Shaping a minibinder for a helix-turn-helix protein

This site asks a binder to cover a hydrophobic patch ringed by lysines and arginines. Nonpolar surface has to be shielded from water, while nearby charges and exposed backbone groups need either solvent or a partner. The target is a helix-turn-helix type 11 domain-containing protein from Gammaproteobacteria. Every structure and binding outcome here is a prediction, with no measured affinity behind it.

Target sequence: MTAQAGKTRALFYRRLYIAYLIDTGAAASVPVICRRTGMPRRTVQNVIQKMPDIGIQCRFSGGTRNGHYVIDDWGPIRRDWIEANLGRIRHAINCAPLTDSPQSSATKAL

Starting binder, 64 residues: MSIIEEILKKLKKAKNKDDMHEFMFEQFDEFDKRFDEDGSASEEEVDRYMKFLFKIIIAYLKSS

Here is the predicted structure of the unmutated complex.
């Protein structure tokens, strides 16, 4: 089903979704986020770099082996809103279904 | 008339964080309607708009 969201909403949802994965611990490093979302590394890095533009404070923590991002402040954004709307968010950004599929094998890369 | 005045007028009506989220999405949809009617707006243009909008939102929240 085609997403109803326009481009601006979809790009905003992308930032929310990645911040959510970081904050819940589901995926908090670039490689894990890439695998979970199917997004290219450069895209994920750019989204993280742009978190401050929407008031989200995000920092890198830890050493070389255990490093990960942390959300220090959600700013004007409500995480519980994201949780209540995850299906819509994932659909709008055309992210691989977080819930199940990806069967991983859907991408030849595995 | 001015985009900033429109934003501030609507922003002042938001009573809670749920209203604030509704406001954000209304602004995104207005931008898409005005400037991306055929999908031609670049990601750079969208990023500039989001930065602009959120600068206003954050400043408003600090002043209230």
């Amino acid at each position: 089903m085609t997403a109803q969201a326009g481009k601006t909403r979809a790009l905003f949802y992308r930032r929310l979704y990645i911040a959510y994965l970081i904050d819940t611990g589901a995926a908090a490093s670039v490689p894990v986020i890439c695998r979970r979302t199917g997004m290219p590394r450069r895209t994920v890095q750019n989204v993280i770099q742009k978190m401050p533009d929407i008031g989200i404070q995000c920092r890198f923590s830890g050493g070389t082996r255990n490093g990960h991002y942390v959300i220090d402040d959600w700013g004007p954004i409500r995480r519980d809103w994201i949780e209540a709307n995850l299906g819509r968010i994932r659909h709008a950004i055309n992210c691989a279904p977080l819930t199940d599929s990806p069967q991983s094998s859907a991408t030849k890369a595995l | 008339m001015s985009i900033i005045e429109e934003i501030l007028k609507k922003l002042k009506k938001a009573k809670n964080k749920d209203d604030m989220h509704e406001f954000m999405f209304e602004q995104f949809d207005e931008f898409d309607k005005r400037f991306d009617e055929d999908g031609s707006a670049s990601e750079e243009e969208v990023d500039r708009y989001m930065k602009f909008l959120f600068k206003i939102i954050i400043a408003y929240l600090k002043s209230s």

The binder docks with its second and third helices. Its F25, F28, M50 and F54 gather around target F12. On one side, binder H21 meets target I77, R78 and W81, and on the other, binder D32 hydrogen-bonds to target K7 and T8 at the start of a helix. Swaps are always in the binder, and each mutant is built on and compared with the baseline, the best design so far.

The first mutant is F25V+D32T+L61Y. Binder F25 lies against target R9, F12, Y13 and W81, D32 holds the helix start, and L61 grazes target P76. The mutant comes out far behind in the prediction. Valine reaches only W81, and threonine touches target T8 without the aspartate's hydrogen bonds. These losses probably outweigh the tyrosine's contact with target G75 and P76.

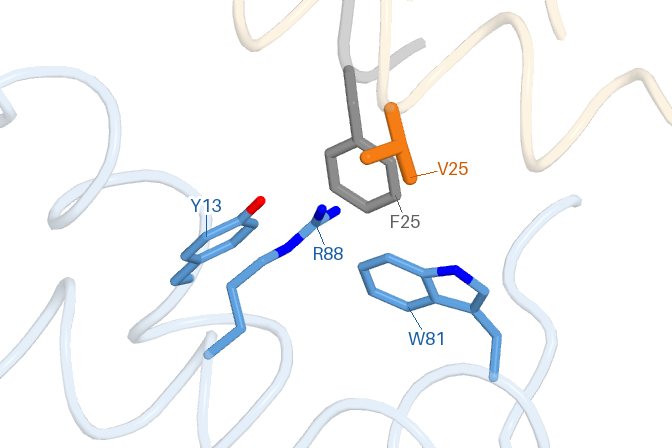
F25V near target Y13, W81 and R88, with the old binder laid onto the new pose; in close-ups the old side chain is gray, the new one orange and target residues blue. In every panel, a dashed line is a polar contact in that particular model; some don't hold up in repeat predictions, and the text doesn't count them.

F28V+I57R replaces a ring resting on target T8, R9 and F12 and an isoleucine just within reach of target P76. The modelled interaction gets much weaker. No reliable docking emerges, so contacts cannot explain the result, though lost nonpolar bulk and an extra positive charge near a basic surface are both suspects.

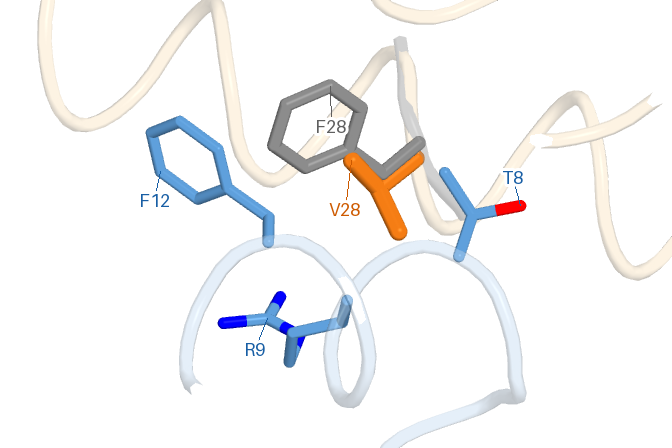
F28V, laid onto the earlier design's pose, beside target T8, R9 and F12.

In H21Y+D36K, the outgoing histidine contacts target I77, R78 and W81, and the aspartate forms a salt bridge with target K7. The pair is predicted to strengthen binding and becomes the baseline. Tyrosine keeps the histidine's hydrogen bond to the R78 backbone and its contact with W81, while lysine finds no lasting partner. The benefit may be indirect, since binder E43 now pairs with target K50 and binder I58 meets target P76.

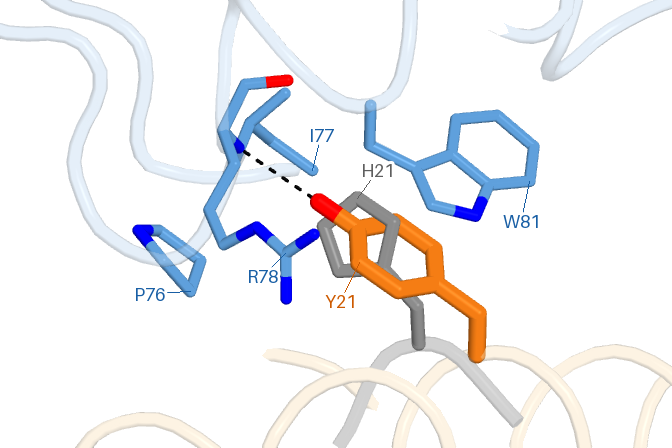
H21Y among target P76, I77, R78 and W81.

Y21D+D32S+M50Y alters that tyrosine, the aspartate at the target's helix start, and a methionine lying against target T8, F12, R15 and I54. Predicted binding weakens sharply. The complex has no trustworthy pose, and with separate parts of the interface changed together, no one swap can take the blame.

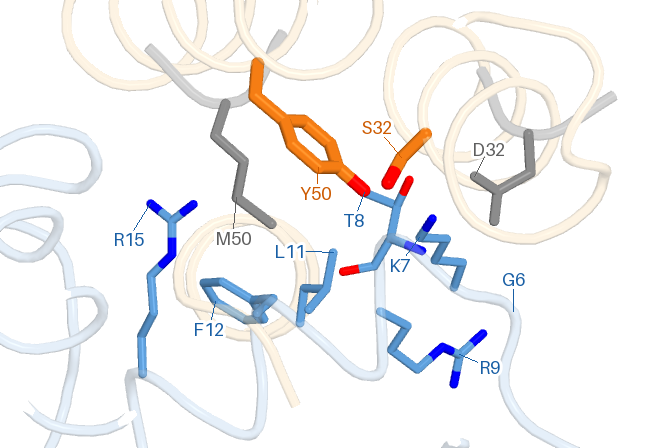
M50Y and D32S, laid onto the earlier design's pose, near target K7, T8, L11, F12 and R15.

S42D+M50G+F54M changes the same methionine, a loop serine skimming target K7, and a ring touching target F12, I54 and P76. This mutant falls far behind in the prediction. Neither the aspartate nor the glycine makes steady contact, and the new methionine keeps target F12 and I54 but misses P76. Thinner cover over the hydrophobic patch is a likely cause, and glycine may also loosen the binder's helix.

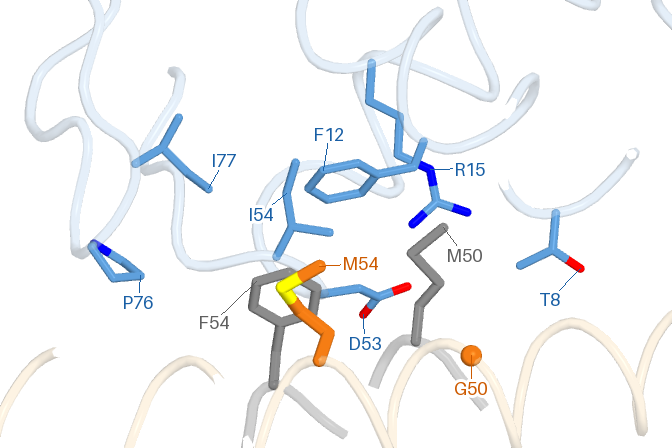
F54M and M50G with target T8, F12, R15, I54 and P76.

F25L+F31N exchanges the ring spanning target R9, F12, Y13 and W81 and another that only brushes target T8. The modelled interaction gets weaker. Leucine retains R9, Y13 and W81, and asparagine hydrogen-bonds to T8, but binder positions 24 and 25 both lose target F12. That uncovering may be the cost, although it cannot be assigned to either swap.

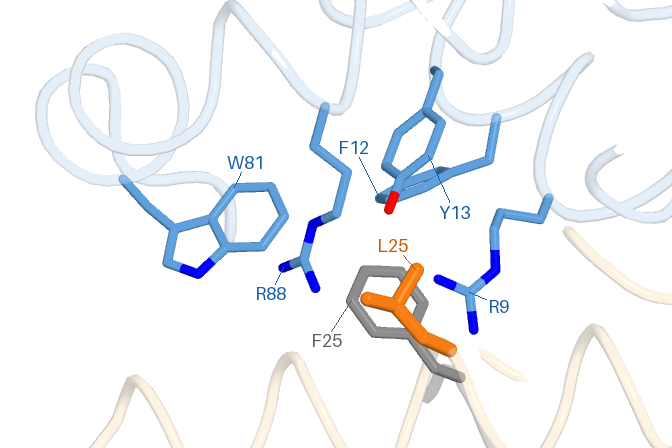
F25L beside target R9, F12, Y13 and W81.

Next is F28A+F31L+A41S. Binder F28 covers target T8, R9 and F12, F31 sits at the fringe of T8, and the A41 backbone hydrogen-bonds to target K7. The swaps are predicted to weaken binding greatly. Alanine keeps the ring's neighbours, leucine stays marginal and serine still bonds to K7. The contacts therefore explain little, but a methyl group presumably buries far less of those neighbours than a ring does.

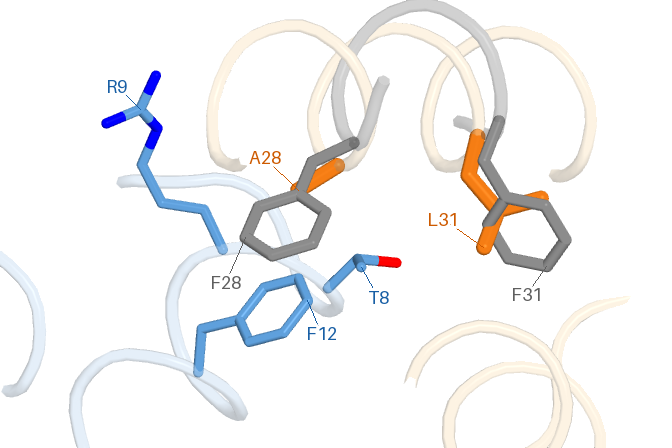
F28A and F31L facing target T8, R9 and F12.

K17S+F25L+K36E replaces a lysine lying against target R78, the ring beside target Y13 and W81, and the unpartnered loop lysine. It comes out ahead in the prediction, and all three swaps enter the baseline. Serine hydrogen-bonds to R78, leucine this time keeps all the ring's neighbours, including target F12, and glutamate has no steady contact. Trading away two lysines and adding an acid plausibly suits this basic site, though no swap is tested alone.

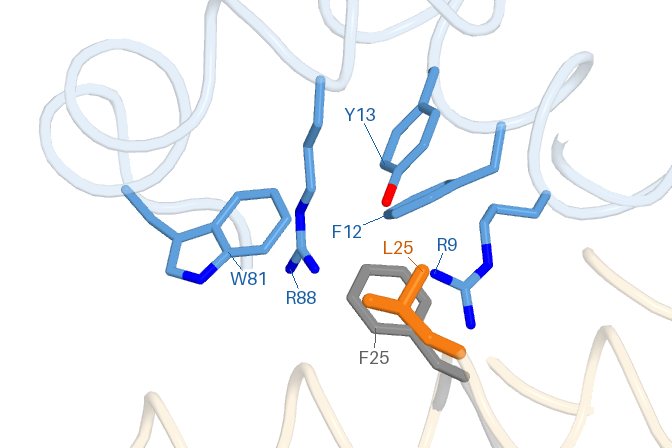
F25L with target R9, F12, Y13, W81 and R88.

Y21T+D32A changes two side chains that hydrogen-bond to the target backbone, the tyrosine at R78 and the aspartate at K7 and T8. The computed interaction is weaker. Threonine touches target F12 and W81, and alanine meets target Q4 and A5, but neither replaces those bonds. Backbone NH groups at the start of a helix lack partners within it, which probably makes a carboxylate valuable there.

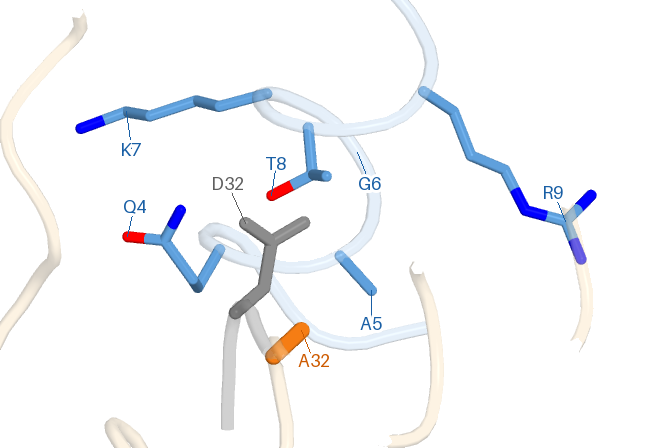
D32A near target Q4, A5, K7 and T8.

Y21V+E22L+S42Y involves the same tyrosine, a glutamate paired with target R88, and the loop serine near target K7. The mutant finishes behind the baseline in the prediction. Valine keeps only target W81, and leucine loses the salt bridge. The new tyrosine leans on K7 and hydrogen-bonds to target T8, apparently too little to offset the polar contacts given up.

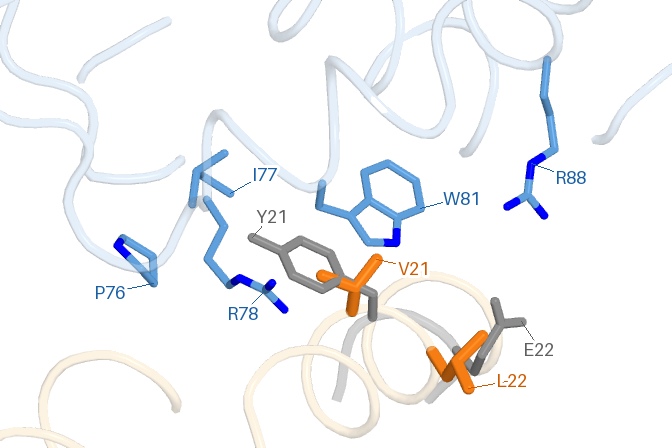
Y21V and E22L beside target R78, W81 and R88.

In L25V+D47Y+F54N, the leucine starts out against target R9, F12, Y13 and W81, the aspartate pairs with target R15 and K50, and the ring sits among target F12, I54, P76 and I77. Modelled binding becomes far weaker. There is no dependable pose to inspect, but a small polar amide seems poorly suited to the ring's greasy surroundings, and the other swaps may add to the cost.

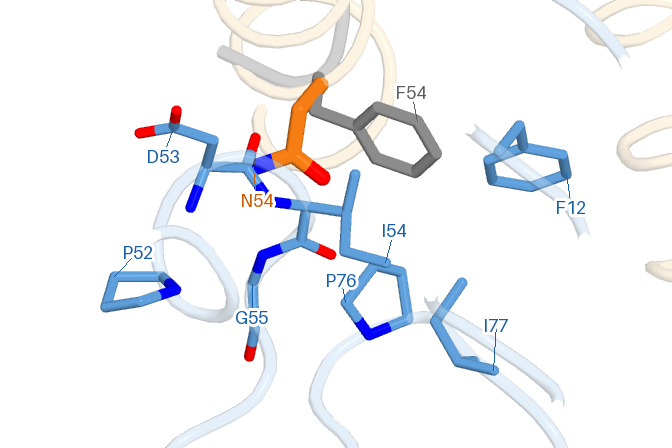
F54N among target F12, I54, P76 and I77.

E22D+D32G shortens the acid that reaches target R88 and removes the one bonded to target K7 and T8. Together they are predicted to weaken binding. The shorter acid has no steady partner, and glycine only skims target T2, Q4 and A5. Nearby binder residues pick up contacts with that N-terminal stretch, which seem a poor substitute for the lost bonds.

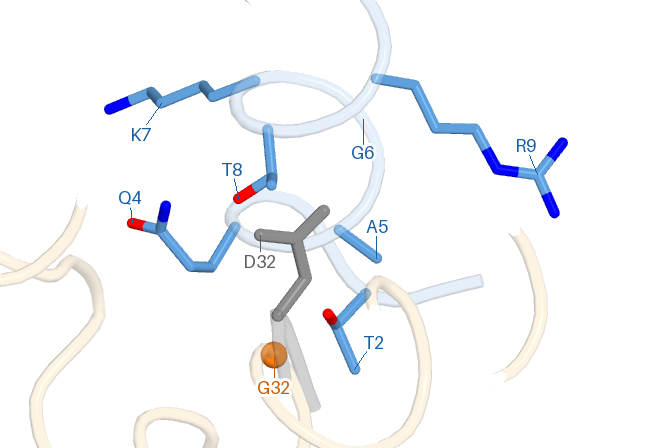
D32G alongside target T2, Q4, A5, K7 and T8.

L25I+E43Q+D47E changes the leucine beside target F12 and W81, a glutamate touching target L11, K50 and D100, and the aspartate bridging target R15 and K50. The prediction is about level, so the baseline stays. Isoleucine loses F12, glutamine makes only glancing contact, and the new glutamate pairs with K50 alone. These salt bridges may be partly redundant, or relief of the repulsion between binder E43 and target D100 may offset the losses.

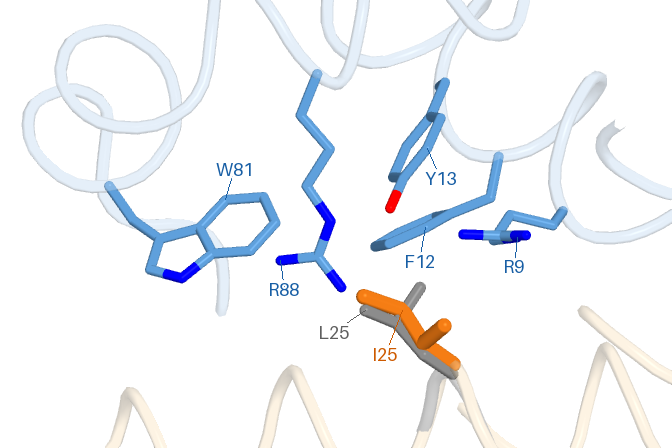
L25I near target R9, F12, Y13 and W81.

D18N+F28M replaces an aspartate paired with target R78 and the ring over target T8, R9 and F12. Modelled binding is essentially unchanged, and neither swap is kept. Asparagine gives up the salt bridge, while methionine reaches all the ring's neighbours. A long, flexible nonpolar chain can apparently fill much the same space.

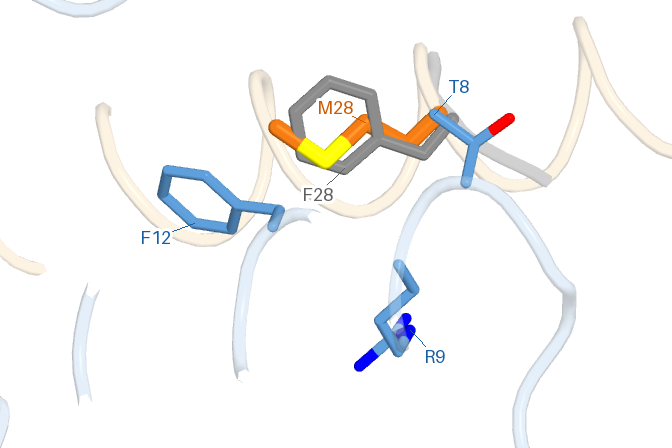
F28M against target T8, R9 and F12.

F28Q+F54M changes that ring again, along with the one among target F12, I54, P76 and I77. The prediction puts this mutant far behind. Glutamine keeps the neighbours of binder position 28, but methionine at 54 loses target F12 and I77. Both a polar amide against F12 and the missing ring at 54 could contribute.

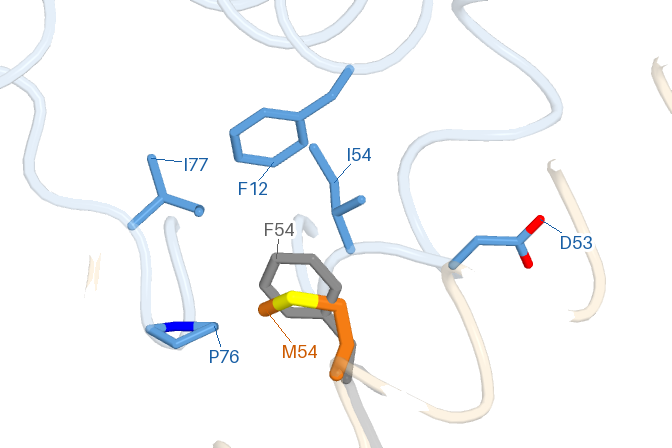
F54M with target F12, I54, P76 and I77.

F28L+E43H+F54I takes the same two rings and the glutamate that pairs with target K50. The modelled interaction weakens markedly. Leucine still meets target T8, R9 and F12, histidine merely grazes target L11, and the new isoleucine touches target I54 and P76 but misses F12 and I77. The lost salt bridge complicates the reading, but shape and reach seem to matter as well as hydrophobicity.

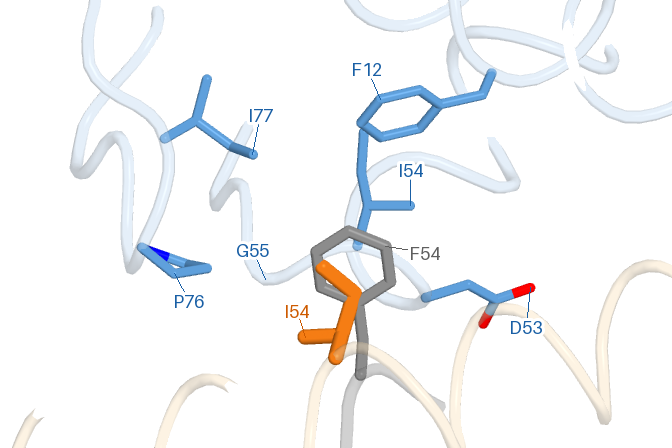
Binder F54I beside target F12, I54, P76 and I77.

F28A+I58V trims the ring over target T8, R9 and F12 and an isoleucine resting on target P76. A large loss of binding is predicted. Valine still reaches P76, whereas alanine loses F12. Together with the earlier alanine mutant, this points to a need for bulk at binder position 28.

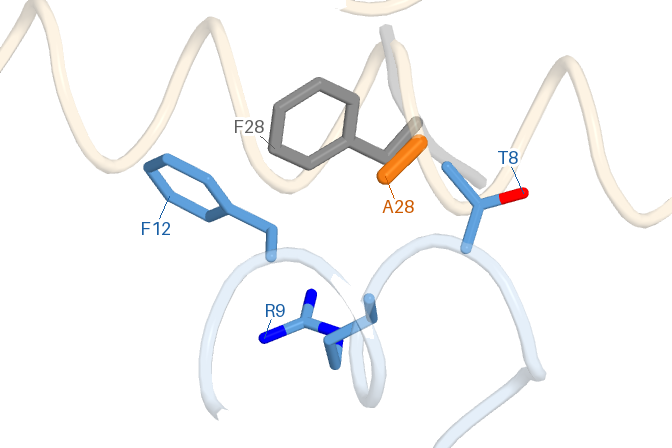
F28A facing target T8, R9 and F12.

Y21H+A41P changes the tyrosine against target R78 and W81 and the loop alanine whose backbone bonds to target K7. The modelled interaction gets stronger, and this mutant becomes the baseline. Histidine keeps the tyrosine's contacts and adds target I77, while proline preserves the K7 bond. Binder M24, F31 and S40 gain contacts, although binder S17 and D18 lose their bonds to R78. Since histidine was also in the starting design, a loop stiffened by proline is an attractive explanation, but the two effects are not separated.

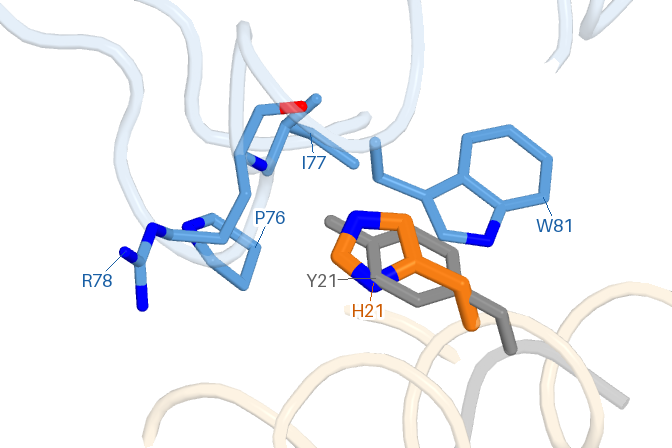
Y21H among target P76, I77, R78 and W81.

This design is the best overall and comes out far ahead of the start in the prediction, with a confidently modelled interface. Its net changes are K17S+F25L+D36E+A41P, with position 21 back at histidine.

Final sequence: MSIIEEILKKLKKAKNSDDMHEFMLEQFDEFDKRFEEDGSPSEEEVDRYMKFLFKIIIAYLKSS

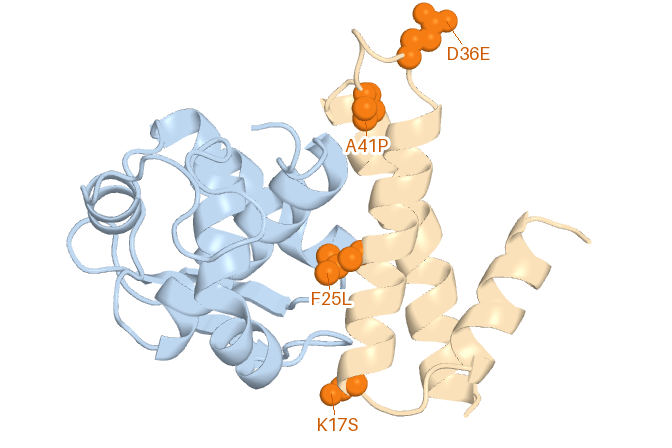
The whole final complex, with the target pale blue, the binder pale orange and side chains that differ from the start as orange spheres.

The predictions favor a binder that surrounds target F12 with large nonpolar side chains: phenylalanine or possibly methionine at binder position 28, methionine at 50 and phenylalanine at 54. Position 25 accommodates leucine, phenylalanine or isoleucine against target Y13 and W81. On either side of this core, they favor hydrogen bonds to the target backbone, from aspartate at 32 to target K7 and T8, and from histidine or tyrosine at 21 to target R78. Proline fits the loop at 41, and acids at 22, 29, 43 and 47 complement the basic rim, though some individual salt bridges appear dispensable.

Because the swaps always come in groups, the warnings are inferences too. The predictions disfavor small or polar residues at binder position 28, valine at 25, loss of the ring at 21 or 54, and every replacement tried for D32 or M50. New contacts at the edge of the site do not appear to repay a loss in the core or its flanking hydrogen bonds.